Scientist: The target is a DUF3067 family protein from unclassified Synechococcales, possibly just one domain of it. The binder is an antibody Fv, numbered sequentially along each chain.

Target: MTGQAFHQLMLGKWGRSYDVQLRKTQGKIFVQIMWKFWGQASYPRGLEAHLEHLTEVGNYIQALGMVESFQAAVSQAKGHPRIGKAISIPLDVDLGDRASEWMLND

Starting design: VH: DVQLVESGGGLVQPGGSRKLSCSASGFTSSSGDSHWVRQAPEKGLEWVAYIMSLIDLKYYADTVKGRFTISRDDPKNTLFLQMTSLRSEDTAMYYCVRANGLSPKNPNQFWGQGTTLTVSS VL: DIVMTQATSSVPVTPGESVSISCRSSKSVQKLNGYPQLYWFLQRPGQSPQLLIYRASNRASGVPDRFSGSGSGTAFTLTISRLEAEDVGVYYCMQDNGFLLTFGAGTKLELK

Structure prediction before any mutation:
Amino acid sequence: MTGQAFHQLMLGKWGRSYDVQLRKTQGKIFVQIMWKFWGQASYPRGLEAHLEHLTEVGNYIQALGMVESFQAAVSQAKGHPRIGKAISIPLDVDLGDRASEWMLND
Amino acid sequence: DVQLVESGGGLVQPGGSRKLSCSASGFTSSSGDSHWVRQAPEKGLEWVAYIMSLIDLKYYADTVKGRFTISRDDPKNTLFLQMTSLRSEDTAMYYCVRANGLSPKNPNQFWGQGTTLTVSS
Amino acid sequence: DIVMTQATSSVPVTPGESVSISCRSSKSVQKLNGYPQLYWFLQRPGQSPQLLIYRASNRASGVPDRFSGSGSGTAFTLTISRLEAEDVGVYYCMQDNGFLLTFGAGTKLELK
Repeated sequence: MTGQAFHQLMLGKWGRSYDVQLRKTQGKIFVQIMWKFWGQASYPRGLEAHLEHLTEVGNYIQALGMVESFQAAVSQAKGHPRIGKAISIPLDVDLGDRASEWMLND
Repeated sequence: DVQLVESGGGLVQPGGSRKLSCSASGFTSSSGDSHWVRQAPEKGLEWVAYIMSLIDLKYYADTVKGRFTISRDDPKNTLFLQMTSLRSEDTAMYYCVRANGLSPKNPNQFWGQGTTLTVSS
Repeated sequence: DIVMTQATSSVPVTPGESVSISCRSSKSVQKLNGYPQLYWFLQRPGQSPQLLIYRASNRASGVPDRFSGSGSGTAFTLTISRLEAEDVGVYYCMQDNGFLLTFGAGTKLELK
């Protein structure tokens, strides 16, 4: 998923293109849609840097085979990110017999 | 100028342990994902292990799974490969690789000069 | 798992000629931002691998324009025009699916 597509997905859903981050907790991977957004005075990235960041996260989503699932989860999300309360979307990858190969250590 | 320097190789007996290090310099921003790649004498290149730059996600070749552990020290910009239960088949030149295949900002791959591990009686 | 195949193990060459090296994958190489994640390396005798081509067709910094890459999907080609004596060595293709690197077995260019 390109950064441009990621940007347009969030604009279409919420009218704002939010900051995002990958997060690991208890061996699970999430994409967090944060409450700061591009164009906000406190948001440090200009558009080019924002799109580059979205492209990087989008490339990880694509490499995990989770683009369609992620897009559906964004479309189905209720509400928007709020200060102190991100929208967390799990990347529920198939970890079957390969769970130890994908699990995060420490 | 980007530079990767491996160290910690040498002679080890079968069943032994060794920790390889890779020091990175010349990177001005977040580093890309990292790999270890090895090359046995007169053989081709074999991928060994991966660690993600953004989170601590690790992946190993089946030939080393359970025996090798990749890790990093981000403040020191150093990559490690902890090897245990070493076999003669692990004899190789070991390269660290800073790969940027998922990063849009730095699309190149960078390779160190390698460090030689010899596992022999 | 993806398998990278370089069917030709060795090619005898003469300086000045054009040479093409083939690489095939067992399944489509991952494509990110419109670019196949396919790489070419040269390993000269006694040296570490040197990146020549990234993302199927982009020359790495400092690589002469006589090196060019092409292809998509499962079939890729490295072309060397006006080969020089310093171009001898082993050429590897490699795929990067984001987490795992897979190498071809290599194609050795040798002077006749």

Where does the antibody sit?

Colleague: Mainly on the target's helical stretch from Glu52 to Leu64, with nearby strands and the C-terminal region. Heavy-chain loops surround target Tyr60, while the light chain meets Gln62, Ala63 and Leu64. Nothing here is measured: all structures and binding effects are a model's predictions.

Scientist: The starting design is our template. What does heavy-chain Leu57Pro with light-chain Lys31Leu + Leu32Tyr do?

Colleague: The model makes it far less likely to bind. In the template, Leu57 in CDR-H2 lies against target Met103 and Leu104, and both CDR-L1 residues meet target Gln62. Proline may distort its loop, but the variant has no reliable pose to confirm that.

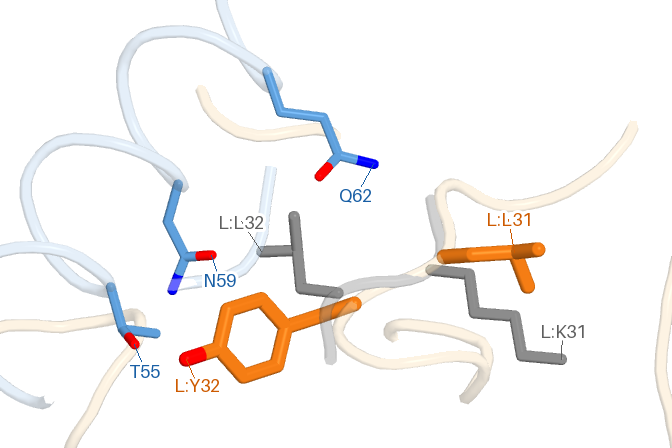
Light-chain Leu32Tyr + Lys31Leu overlaid on the template near target Thr55, Asn59 and Gln62, with old side chains gray, new ones orange and target residues blue. Only one of the repeated predictions is pictured each time, with dashes for its possible hydrogen bonds; the text goes by what most predictions agree on, which may be fewer bonds.

Scientist: And heavy-chain Leu57Ile + Tyr59Lys with light-chain Gln30Tyr + Leu32Thr?

Colleague: Binding is predicted to be far less likely, and the placement becomes uncertain. Heavy-chain Tyr59 rests against target Arg98, so lysine might bring repulsion, while threonine offers target Gln62 less nonpolar surface than leucine.

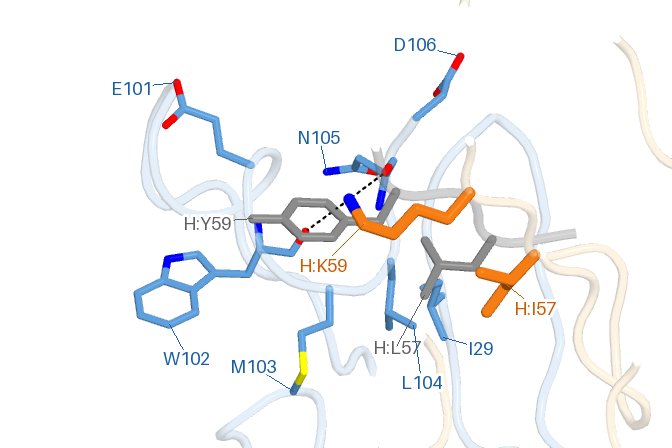
Heavy-chain Tyr59Lys + Leu57Ile with target Ile29 and Glu101 through Asp106.

Scientist: What about heavy-chain Asp56Ser with light-chain Leu100Ser?

Colleague: Far less likely to bind, by the model. Serine removes a negative charge near target Asp106, which looks helpful, and Leu100 in CDR-L3 has no consistent contact to lose. The contacts don't explain why no dependable pose emerges.

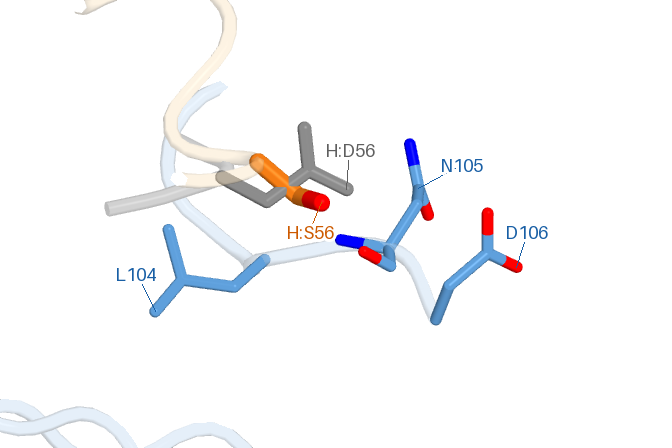
Heavy-chain Asp56Ser overlaid on the template near target Leu104, Asn105 and Asp106.

Scientist: Suppose we take heavy-chain Asp56Ser + Leu102Arg with light-chain Asn33Ile + Asn97Tyr?

Colleague: Its predicted chance of binding drops sharply, with no settled pose. Leu102 in CDR-H3 lies against target Asn59 and Tyr60, and its backbone hydrogen-bonds to Asn59. A long, charged arginine may fit poorly there, though the other mutations could contribute.

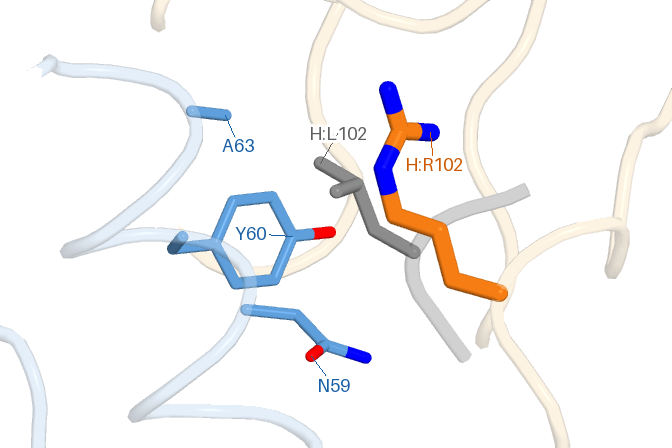
Heavy-chain Leu102Arg overlaid on the template near target Asn59, Tyr60 and Ala63.

Scientist: How does heavy-chain Leu54Pro + Asn108Asp with light-chain Ala60Phe fare?

Colleague: The model rates it much less likely to bind and cannot place it firmly. Of these residues, only Leu54 makes steady contact, against target Glu56 and Tyr60. Proline has less reach and constrains the CDR-H2 backbone, making it a plausible cause.

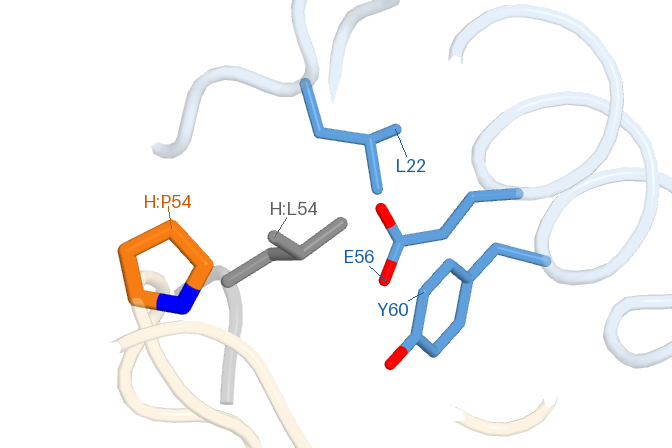
Heavy-chain Leu54Pro overlaid on the template near target Leu22, Glu56 and Tyr60.

Scientist: And light-chain Gln30Thr + Asn97His?

Colleague: This design is also far less likely to bind in the prediction. Both original residues only graze the target around Ala63, so their contacts hardly account for the loss of a clear pose.

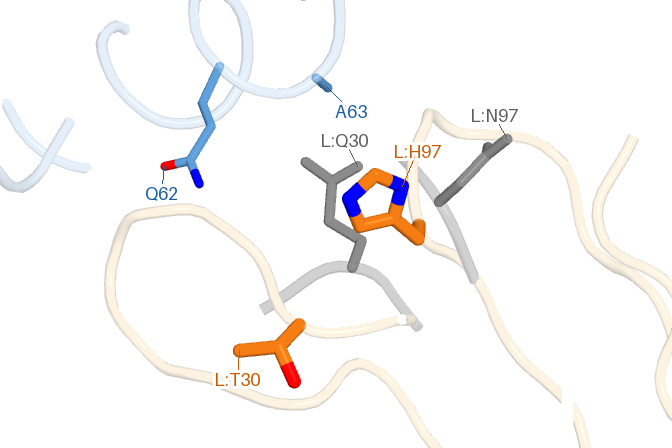
Light-chain Gln30Thr + Asn97His overlaid on the template near target Gln62 and Ala63.

Scientist: What happens with heavy-chain Leu57Ile + Ser103Glu and light-chain Lys31Ser?

Colleague: Predicted binding becomes much less likely, and the pose is unresolved. Isoleucine branches closer to the backbone than leucine, which may disturb packing against target Met103 and Leu104. Glutamate also adds negative charge to CDR-H3 near an acidic helix. The template stays.

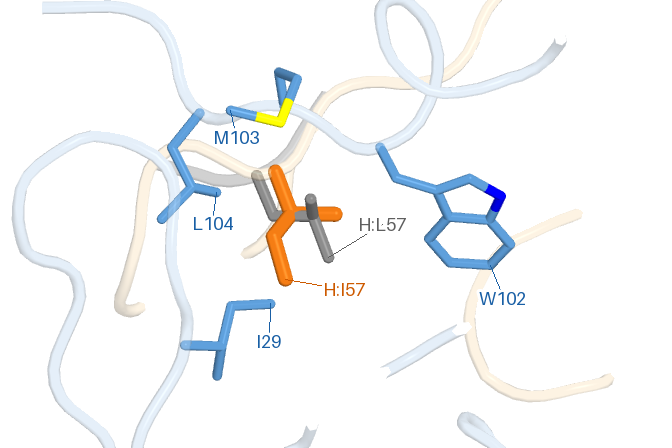
Heavy-chain Leu57Ile overlaid on the template near target Ile29, Trp102, Met103 and Leu104.

Scientist: What about heavy-chain Ser53Lys + Leu54Trp with light-chain Phe99Leu?

Colleague: By the model, it is far more likely to bind, and it becomes the template. Where serine only brushes target Tyr60, Lys53 lies against the ring and forms a salt bridge with target Glu56. Trp54 keeps leucine's contacts and adds target Leu22 and Val57. Light-chain residue 99 shifts from target Ala63 and Leu64 to Trp102, and heavy-chain Lys65 loses its salt bridge to target Glu101. Charge pairing and broader nonpolar coverage plausibly outweigh that loss, though no mutation is isolated.

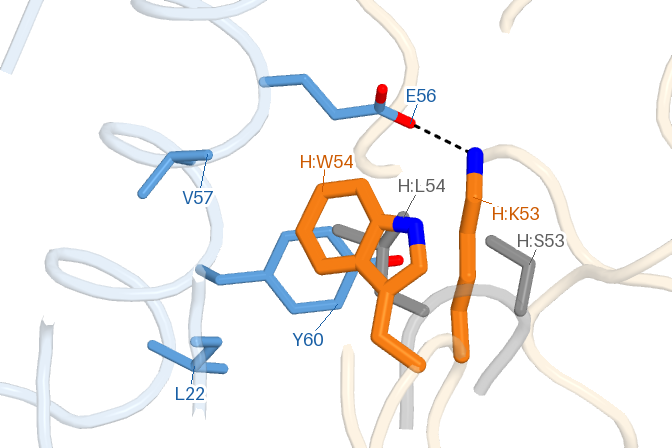
Heavy-chain Leu54Trp + Ser53Lys with target Leu22, Glu56, Val57 and Tyr60.

Scientist: From there, what of heavy-chain Asp33Arg + Leu57Tyr + Tyr59Arg with light-chain Lys31Arg?

Colleague: The model finds binding far less likely and gives no trustworthy pose. Asp33 in CDR-H1 hydrogen-bonds to target Tyr60, a role arginine is poorly shaped to copy. Leu57 now touches target Ile29, and Tyr59 meets target Ala99 and Trp102, so nonpolar packing may suffer too.

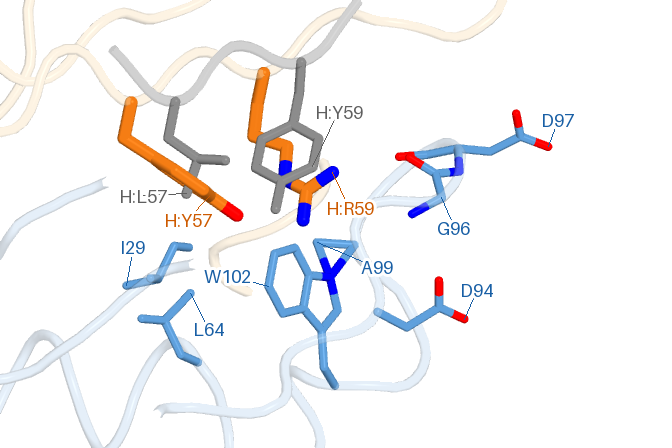
Heavy-chain Leu57Tyr + Tyr59Arg overlaid on the template near target Ile29, Leu64, Ala99 and Trp102.

Scientist: And heavy-chain Asp56Ser + Lys58Thr + Gly101Thr with light-chain Leu101Met?

Colleague: This one is more likely to bind, the model says, and all four mutations enter the template. Ser56 keeps the backbone hydrogen bond to target Lys24 and gains a hydrogen bond to target Asp106, which suits a hydroxyl better than another acid. The other positions make no steady contact before or after. Asp56Ser also appears in two unfavorable designs, so any benefit seems to depend on context.

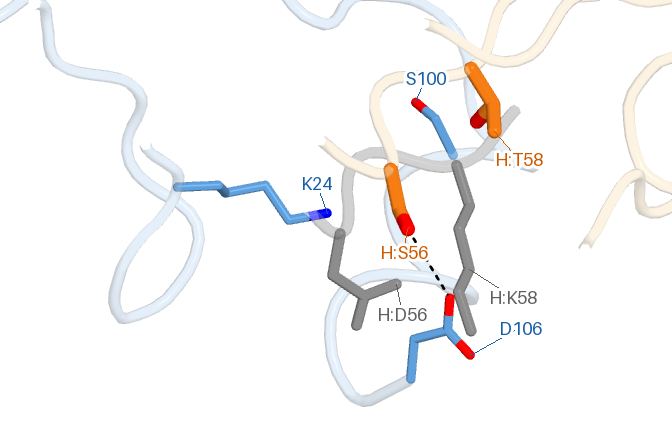
Heavy-chain Lys58Thr + Asp56Ser with target Lys24, Ser100 and Asp106.

Scientist: How about heavy-chain Met52Glu + Leu57Tyr + Tyr59Trp with light-chain Leu32Ile?

Colleague: The predicted likelihood of binding falls steeply, with no secure placement. Met52 in CDR-H2 lies against target Tyr60, where glutamate could bury a charge. The larger rings at 57 and 59 may also crowd the interface.

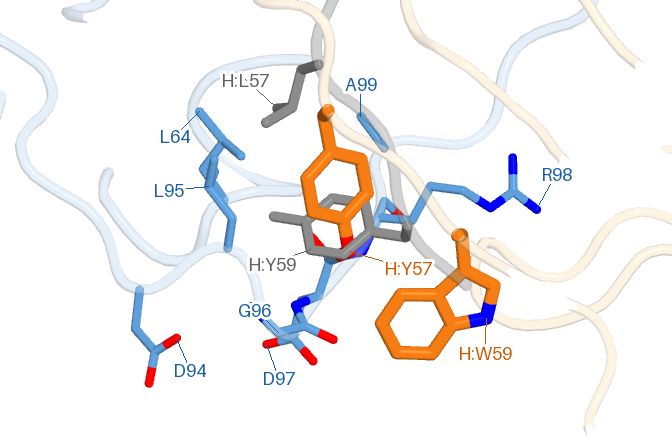
Heavy-chain Leu57Tyr + Tyr59Trp with target Leu64 and Asp94 through Ala99.

Scientist: What does heavy-chain Tyr50Thr + Ser56Glu with light-chain Leu99Phe give?

Colleague: A design the model considers far less likely to bind. Glu56 loses both of serine's hydrogen bonds and only skims target Lys24, and Thr50 gives up a faint contact with target Tyr60. Heavy-chain Asp33 stops packing against Tyr60, as does heavy-chain Leu102 against target Ala63. Phe99 touches target Ala63 and Leu64, just as leucine does in this template, so the visible losses are in the heavy chain.

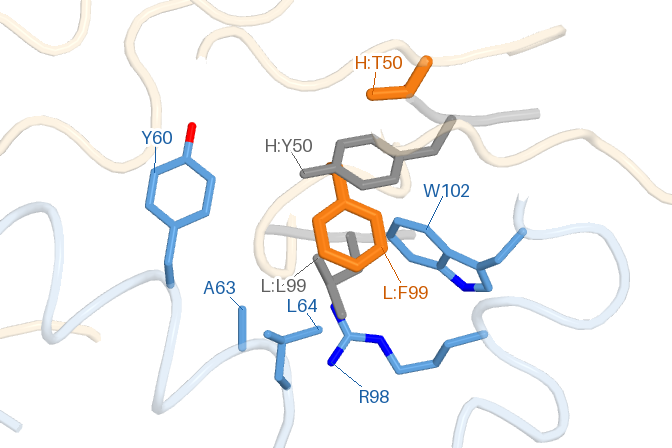
Light-chain Leu99Phe and heavy-chain Tyr50Thr with target Tyr60, Ala63, Leu64, Arg98 and Trp102.

Scientist: And heavy-chain Lys53His + Lys105Arg with light-chain Leu99Phe?

Colleague: Less likely to bind, according to the model. His53 still lies against target Tyr60 and hydrogen-bonds to it, but the salt bridge to target Glu56 goes. Arg105 preserves lysine's salt bridge to target Glu52, and Phe99 adds contact with Tyr60. The lost charge pair is the likeliest explanation.

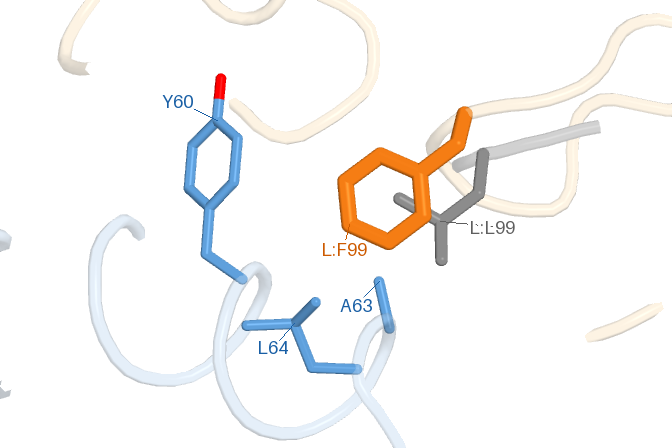
Light-chain Leu99Phe with target Tyr60, Ala63 and Leu64.

Scientist: What about light-chain Lys31Gln + Leu100Ser?

Colleague: The model judges it more likely to bind, so it becomes the template. Gln31 keeps the hydrogen bond to target Gln62, which uses its backbone, and position 100 still has no regular contact. The contacts don't explain the gain. Leu100Ser also features in an earlier unfavorable design, so context seems to matter again.

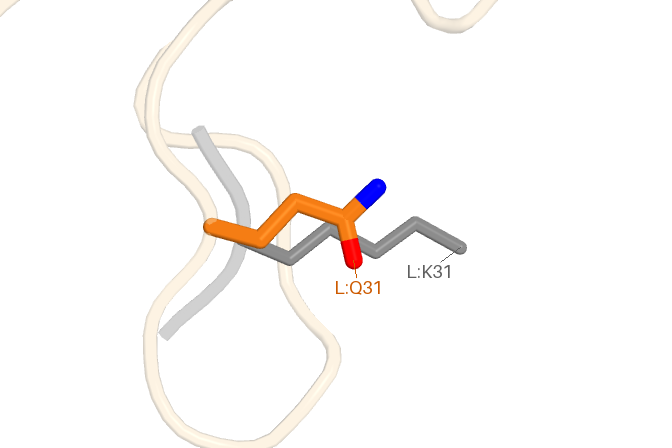
Light-chain Lys31Gln, with no target residue close enough to be drawn.

Scientist: And heavy-chain Trp54Pro + Pro104Ser?

Colleague: Binding becomes far less likely in the model, with no convincing pose. Proline cannot cover target Leu22, Glu56, Val57 and Tyr60 as tryptophan does. Serine meanwhile replaces a rigid CDR-H3 ring resting on target Glu52, Thr55 and Glu56. Either could be costly.

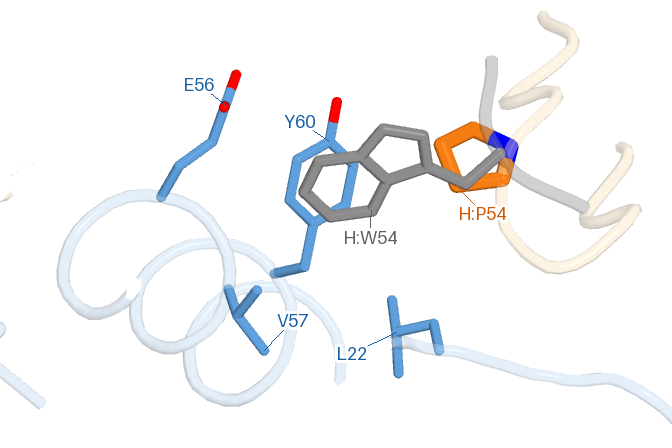
Heavy-chain Trp54Pro overlaid on the template near target Leu22, Glu56, Val57 and Tyr60.

Scientist: How does heavy-chain Asp33Glu + Ile55Val + Tyr59His with light-chain Asn33Ser do?

Colleague: It is predicted to be much less likely to bind, and its position is uncertain. Heavy-chain Asp33 and light-chain Asn33 hydrogen-bond to target Tyr60 and Asn59 respectively, so changing their lengths may break those bonds. Valine also has less reach toward target Arg23, Lys24 and Ile29.

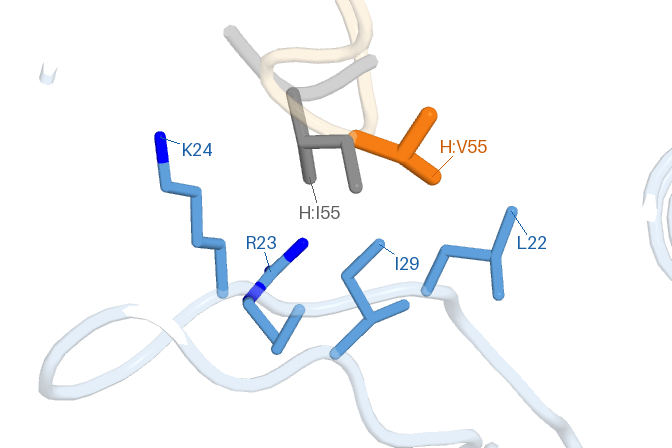
Heavy-chain Ile55Val overlaid on the template near target Leu22, Arg23, Lys24 and Ile29.

Scientist: Which design comes out best overall?

Colleague: The template carrying heavy-chain Ser53Lys + Leu54Trp + Asp56Ser + Lys58Thr + Gly101Thr and light-chain Lys31Gln + Phe99Leu + Leu100Ser + Leu101Met. The model places it confidently and rates it far more likely to bind than the start.

Final design: VH: DVQLVESGGGLVQPGGSRKLSCSASGFTSSSGDSHWVRQAPEKGLEWVAYIMKWISLTYYADTVKGRFTISRDDPKNTLFLQMTSLRSEDTAMYYCVRANTLSPKNPNQFWGQGTTLTVSS VL: DIVMTQATSSVPVTPGESVSISCRSSKSVQQLNGYPQLYWFLQRPGQSPQLLIYRASNRASGVPDRFSGSGSGTAFTLTISRLEAEDVGVYYCMQDNGLSMTFGAGTKLELK

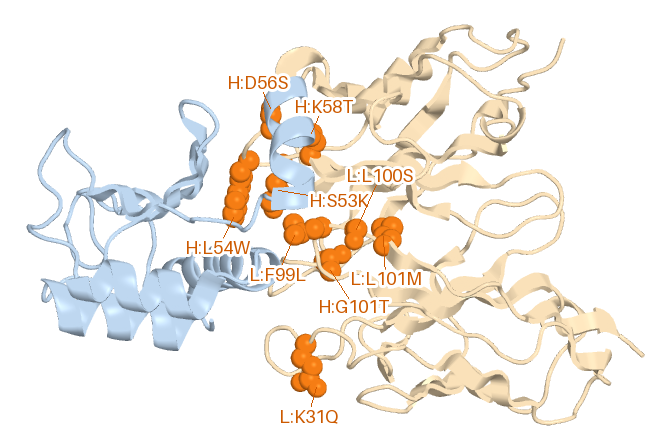
The whole final complex, with the target pale blue, the binder pale orange and side chains that differ from the start as orange spheres.

Scientist: So what does this target want from a binder?

Colleague: The predictions favor surrounding target Tyr60 with heavy-chain Met52, Trp54 and Leu102, plus a hydrogen bond from Asp33. They favor positive side chains at heavy-chain 53 and 105, facing target Glu56 and Glu52, with Pro104 against the same helix. Heavy-chain Ile55 and a small, polar Ser56 suit the strand around target Lys24, while Leu57 and Tyr59 cover target Trp102 and Arg98. In the light chain, Gln31 and Leu32 meet target Gln62, Asn33 bonds to Asn59, and Leu99 covers Ala63 and Leu64.

They disfavor designs that put proline at heavy-chain 54, glutamate at 56 or histidine at 53, or that replace heavy-chain Asp33, Leu57 or Tyr59. Every design combines mutations, so these preferences for single positions remain inferences.